A nanobody against an actinomycete anti-sigma factor antagonist

The surface that the nanobody covered on this anti-sigma factor antagonist from Actinomycetes had three parts: a cluster of acidic loop residues, a loop with exposed backbone, and a largely hydrophobic patch formed by helices. Nothing was measured in a laboratory, and all structures and outcomes were computed predictions.

Target sequence: MTEPDLTVDQQIHEAGPVLLKVTGELDHHTAPRLTQALEDIHLSPGTALVVDLCDLTYCDSTGITVLVTAYQRAEAAGSSFSLAGLGRDLTRMFQTVGLDQVFALHPTTDAAVAAVRH

Starting nanobody, numbered sequentially along the chain: QLQLVESGGGLVQAGGSLRLSCTASGRTNHMGWFRQGPGKEREFVALIRWRRGTTYYADSVKGRFTISRDNAKNTLYLQMNSLKSEDTAVYYCAAARLVILGRLPIDYWGKGTRVTVSS

Predicted structure:
């Protein structure tokens, strides 16, 4: 067992936004790792957070709750929050359950960053 | 390109048992079984999250069918016990890269193996 079930990698995009890449399975067992990573990010007016889901392979309602809580925290801080790395299937799944009404959804991190600058 | 090859189908009397196998050409995140009975739409039977081992079953097969895997052989199994005539179907091995909120768009299908349960 050499790989964790969830990894979270943080980078700063050259244009300024924080990119947080989530890889693997997001469920009640792994949610604390993502919650901690999100809480470690300083949010203030003028900051932007982009969560990249391109390598997400599983997500249950606990995982969704972590993302919604992060969105609400960003809203309260005057920061932007968006999701990136959504291919056709993940986008459709989010639309079906109405999560596109909560989150800004983008196919790539570059698209998400471009939308923040507008 | 992931390939899925099923085996183990056949004719069995009601109340009997049968074990299906599906060998995958590579690793996948989630695997499961679907079936299509005569004149019916393909329906979910069972799923296993490969890494964690968590299993899910359609209500119609709970307690009678058991899904399992052998990591070393990249092989998925379906043990079918207490078979009924309504279990007659072509059984398809399936693989998905993503499961979200119980939704599983299947990325790869096997060709299927026929199971016939006689009265």
């Amino acid at each position: 067992m050499t790989e964790p079930d969830l990894t979270v990698d943080q980078q700063i995009h050259e244009a300024g936004p924080v990119l947080l890449k989530v890889t693997g399975e997001l469920d009640h067992h792994t949610a604390p790792r993502l919650t901690q990573a999100l809480e470690d990010i300083h949010l203030s007016p003028g900051t932007a957070l982009v969560v990249d889901l391109c390598d997400l392979t599983y997500c249950d309602s606990t995982g969704i709750t972590v993302l919604v809580t992060a969105y609400q925290r960003a809203e309260a801080a005057g920061s932007s929050f968006s999701l990136a790395g959504l291919g056709r299937d993940l986008t459709r799944m989010f639309q079906t359950v109405g999560l596109d009404q909560v989150f800004a959804l983008h196919p790539t991190t570059d698209a998400a960053v471009a939308a923040v600058r507008h | 390109q992931l390939q899925l090859v099923e085996s183990g189908g056949g004719l069995v009397q009601a109340g009997g048992s049968l074990r299906l196998s599906c060998t995958a050409s590579g690793r996948t995140n989630h695997m499961g079984w679907f079936r299509q009975g005569p004149g019916k739409e393909r329906e979910f039977v069972a799923l296993i999250r490969w890494r964690r081992g968590t299993t899910y079953y359609a209500d119609s097969v709970k307690g009678r069918f058991t899904i399992s895997r052998d990591n070393a052989k990249n092989t998925l199994y379906l043990q079918m016990n207490s078979l009924k005539s309504e279990d007659t179907a072509v059984y398809y091995c399936a693989a998905a890269r993503l499961v979200i909120l119980g939704r599983l768009p299947i990325d790869y299908w096997g060709k299927g193996t026929r199971v016939t349960v006689s009265s």

The binder's Arg49, Arg51 and Arg52 faced the target's acidic Asp5, Glu25 and Asp27. Binder Val99 and Leu101 paired their backbone with the target loop from Thr57 to Cys59, while binder Leu98 and Ile100 lay against the target's helical Leu90 and Met93. Each variant was built on and compared with the reference, the best design up to that point.

R97L/L104N was predicted to give a poorer binder than the reference. Binder Arg97 had grazed target Thr57 and Asp89, and leucine kept only the former contact. Position 104 had no steady partner before or after. A weak attraction to the aspartate may have been lost, but neither replacement was tested alone.

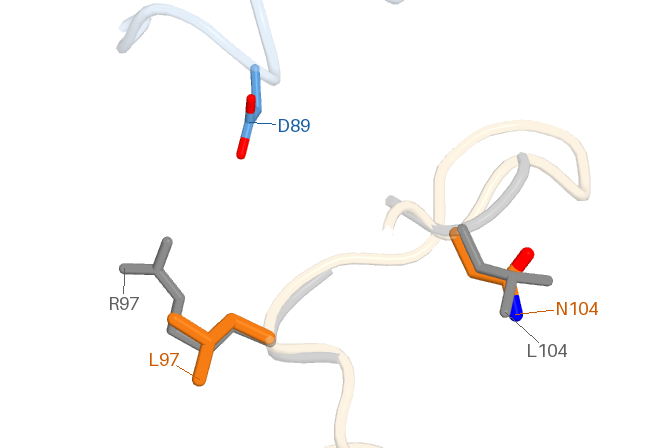
R97L/L104N near target Asp89, with old side chains in gray, new ones in orange and the target in blue. Only one of the repeated predictions is pictured each time, with dashes for its possible hydrogen bonds; the description keeps to bonds found in a majority of the models.

With H30Q in place, the nanobody was expected to bind worse. Binder His30 had hydrogen-bonded to the backbone of target Thr57 and rested on Tyr58. Glutamine kept that bond and added others to target Glu25 and Thr57, but left the tyrosine, and binder Arg51 lost its bonds to target Glu3 and Asp5. The new hydrogen bonds apparently did not repay these losses.

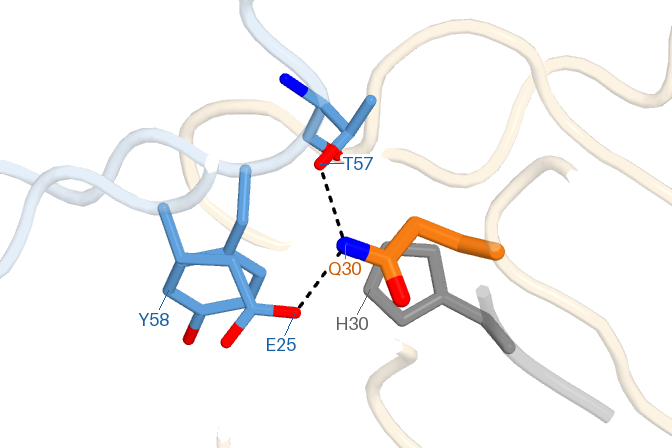
H30Q with target Glu25, Thr57 and Tyr58.

The replacement R52L underperformed the reference in the prediction. Binder Arg52 had formed salt bridges with target Asp5 and Asp27 and leaned on His29, whereas leucine merely lay against Asp5. A hydrocarbon cannot pair with carboxylates, which probably accounted for the decline.

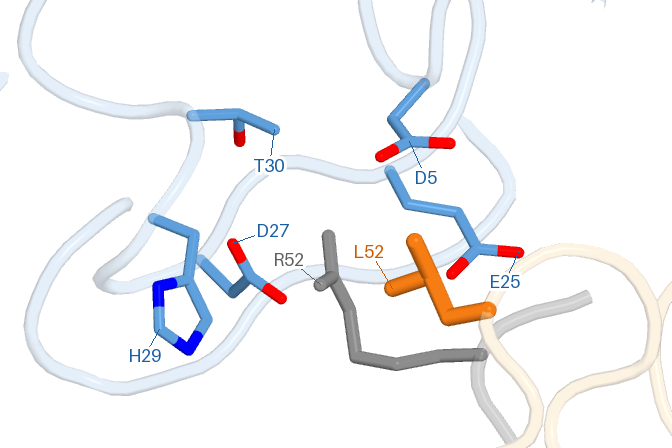
R52L among target Asp5, Glu25, Asp27 and His29.

R103Y gave a likely better binder, as modelled, and became the reference. Binder Arg103 had lain on target Thr96, while tyrosine settled on Met93. An aromatic ring plausibly suited this hydrophobic helix better than a charged group, even though binder Leu101 lost contact with target Val97.

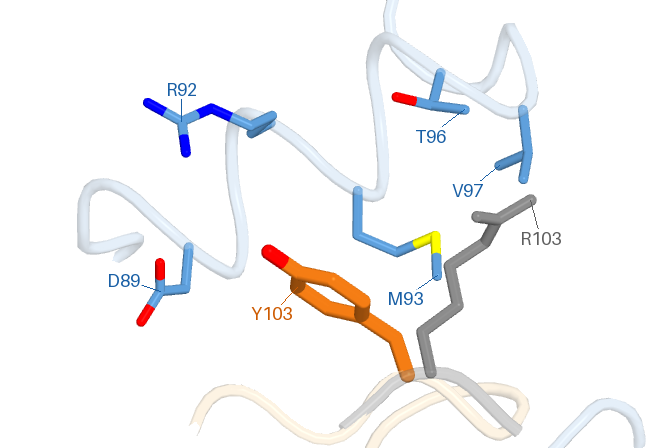
R103Y beside target Met93, Thr96 and Val97.

With I100L in place, the nanobody was predicted to bind about equally well, and isoleucine was retained. Both isomers touched target Cys59, Leu90, Met93 and Phe94, suggesting that this patch tolerated a change in branching when size and hydrophobicity were preserved.

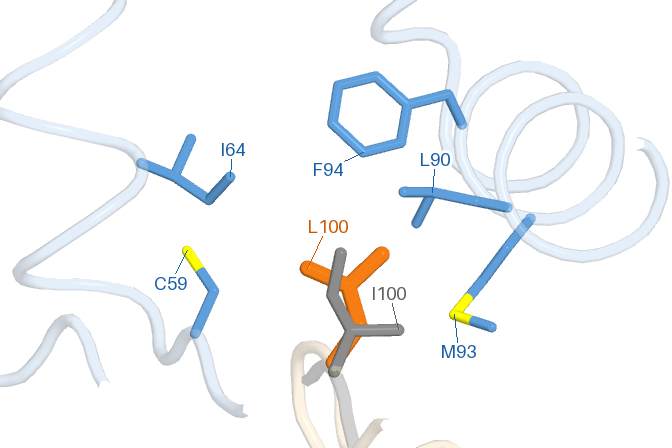
I100L with target Cys59, Leu90, Met93 and Phe94.

R52K fell short of the reference in the computed comparison. Lysine kept the salt bridge to target Asp27 but lost Asp5 and His29, while binder Tyr103 gained a hydrogen bond to target Arg92. Positive charge alone seemed insufficient, perhaps because arginine's broad guanidinium group can span carboxylates that a compact amine cannot.

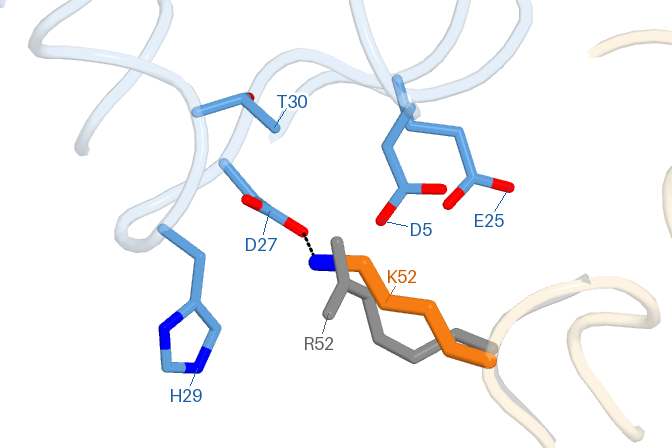
R52K with target Asp5, Asp27 and His29.

L101G produced a far poorer predicted binder. Glycine preserved the backbone hydrogen bond with target Cys59 but gave up leucine's contacts with Asp60, Ser61 and Ile64, and binder Ile100 parted from target Phe94. The backbone pairing apparently needed side-chain packing around it, and glycine may also have loosened the loop.

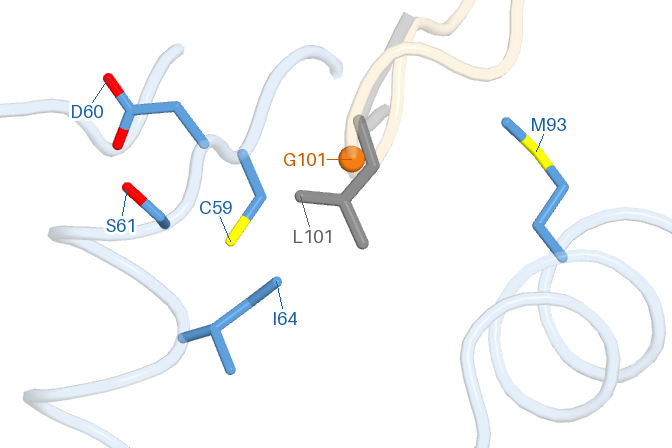
L101G beside target Cys59, Asp60, Ser61 and Ile64.

With L98G in place, the nanobody was expected to bind far worse. Binder Leu98 had lain against target Thr57 and Leu90, whereas glycine only brushed Thr57. Neighbouring contacts shifted, with binder Ile100 gaining target Tyr58 but losing Phe94. The leucine probably filled the space between the target's loop and helix and steadied its own neighbours.

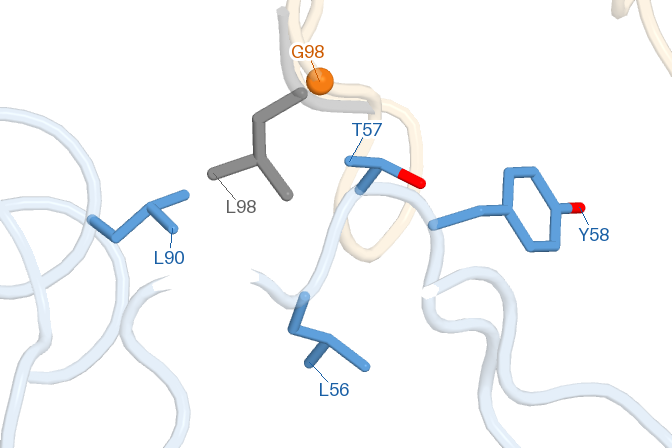
L98G with target Leu56, Thr57, Tyr58 and Leu90.

The pair R49S/R97Y trailed the reference by a wide predicted margin. Binder Arg49 had formed salt bridges with target Glu25 and Asp27 and rested on Tyr58, while binder Arg97 had made only glancing contacts. The variant could not be placed reliably on the target. Removal of the salt bridges was a plausible cause, although the replacements' effects could not be separated.

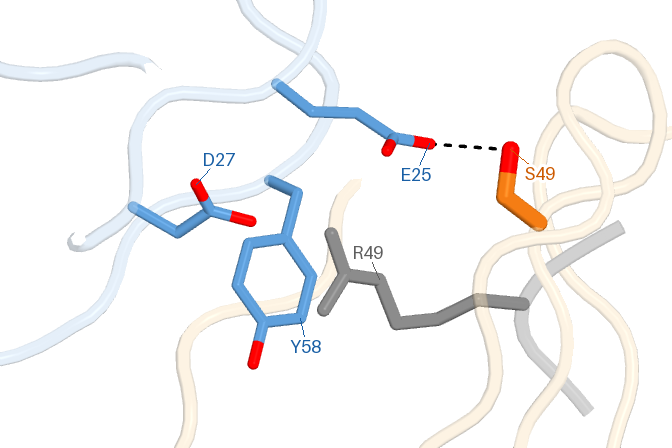
R49S with target Glu25, Asp27 and Tyr58.

R51D/I100D was computed to give a much poorer binder. Binder Arg51 had formed salt bridges with target Glu3 and Asp5, and binder Ile100 had occupied the hydrophobic patch. No trustworthy arrangement of the complex emerged. Either aspartate could have been responsible, one by facing like charges and the other by bringing a charge against nonpolar side chains.

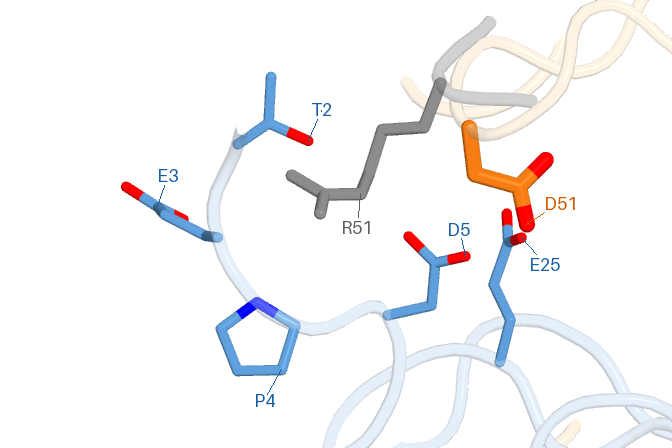
R51D, laid onto the earlier design's pose, near target Glu3, Pro4 and Asp5.

With R52T/P105N in place, modelled binding was weaker. Threonine only skimmed target Glu25, forfeiting the arginine's salt bridges with Asp5 and Asp27. Binder position 105 moved from target Asp89 to Met93, and binder Tyr103 shifted from target Met93 to Thr96. The result agreed with the earlier replacements of Arg52, leaving the asparagine's share unknown.

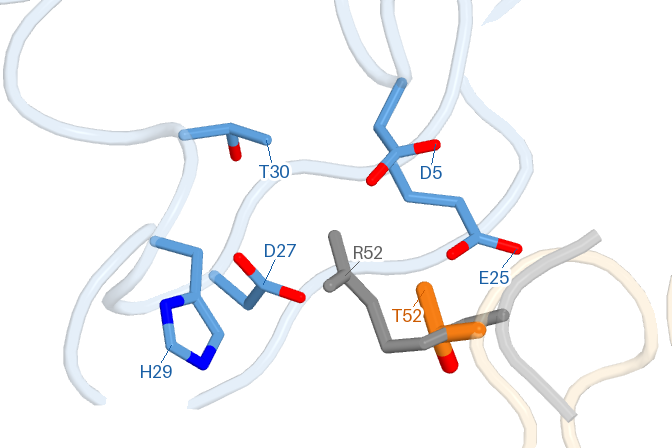
R52T among target Asp5, Glu25, Asp27 and His29.

The set V99T/L101D greatly underperformed the reference in the prediction. Binder Val99 and Leu101 had paired with the target's backbone while covering its Tyr58 and Ile64, respectively. The variant's position was too uncertain for new contacts to be read. Making both side chains polar probably raised the cost of burying this segment, though neither could be singled out.

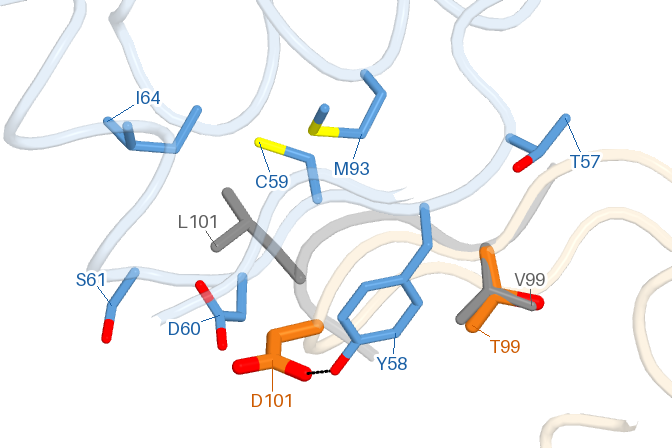
V99T/L101D with target Thr57, Tyr58, Cys59, Asp60 and Ile64.

Y56F left the predicted binding on par with the reference and was not carried forward. Binder Tyr56 had hydrogen-bonded to target Tyr58, which phenylalanine scarcely reached. The bond seemed to contribute little, as is common when water can supply an equivalent partner.

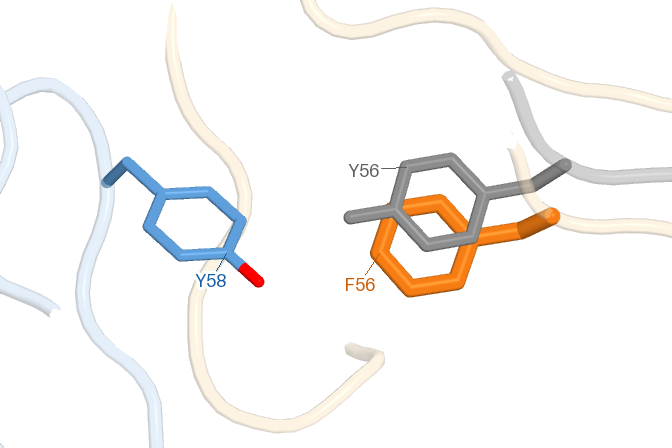
Y56F beside target Tyr58.

With L104I in place, the nanobody was expected to bind better, and this variant became the reference. Neither leucine nor isoleucine touched the target consistently, so the contacts did not explain the gain.

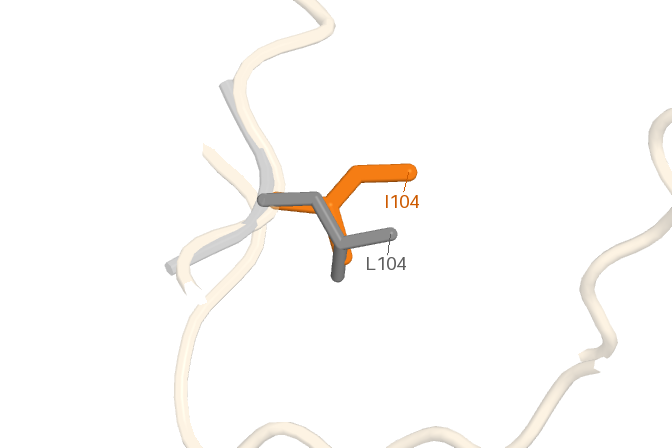
L104I, with no target residue close enough to be drawn.

N29Y/I100L ranked below the reference in the prediction. Binder position 29 still touched target Thr57, and position 100 kept its hydrophobic partners. Elsewhere, binder Arg51 traded its bonds with target Glu3 and Asp5 for a hydrogen bond to Glu25, and binder Pro105 left target Asp89. Since I100L had been neutral in an earlier reference, the tyrosine or the combination was the likelier cause.

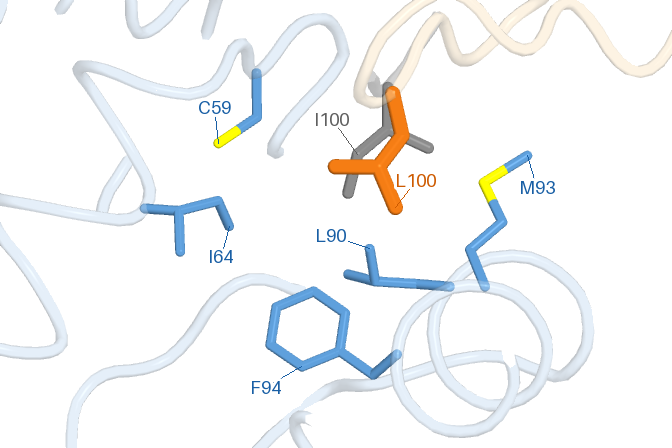
I100L among target Cys59, Ile64, Leu90, Met93 and Phe94.

V99Y/P105I gave a better predicted binder and was kept. Like valine, binder Tyr99 paired with the backbone of target Thr57 and Cys59 and lay on Tyr58. Binder Ile105 retained proline's contact with target Asp89 and also reached Leu90. Binder Leu98 gained target Leu56 and Tyr58, and binder Tyr103 gained target Val97. Fuller packing plausibly explained the improvement, but neither replacement could be credited alone.

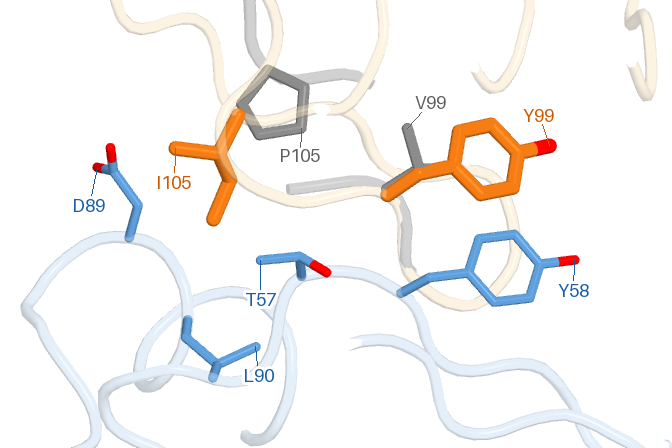
V99Y/P105I with target Thr57, Tyr58, Asp89 and Leu90.

The best design overall carried V99Y/R103Y/L104I/P105I. It was predicted to bind far better than the starting nanobody, and its interface was modelled with confidence.

Final sequence: QLQLVESGGGLVQAGGSLRLSCTASGRTNHMGWFRQGPGKEREFVALIRWRRGTTYYADSVKGRFTISRDNAKNTLYLQMNSLKSEDTAVYYCAAARLYILGYIIIDYWGKGTRVTVSS

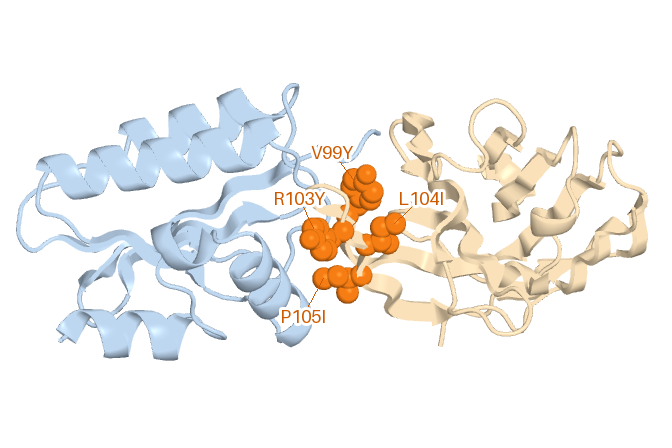
The final complex, with the target in pale blue, the binder in pale orange and side chains that differ from the start as orange spheres.

At the target's acidic cluster, the predictions favored arginine at binder position 52, where even lysine fell short. Arginines at 49 and 51 also appeared valuable, though they were replaced only alongside other residues. Along the target's exposed loop, the favored binder kept histidine at 30 and paired its backbone through positions 99 and 101.

Across that loop and the helical patch, the predictions favored substantial hydrophobic or aromatic side chains on the binder: leucine at 98 and 101, isoleucine or leucine at 100, tyrosine at 103, and tyrosine at 99 together with isoleucine at 105. Isoleucine was preferred at 104 for no visible reason, and the hydroxyl at 56 was dispensable. The changes to avoid were glycine at 98 or 101, the removal of arginines facing the acidic cluster and, on the evidence of paired replacements, aspartate within the hydrophobic segment.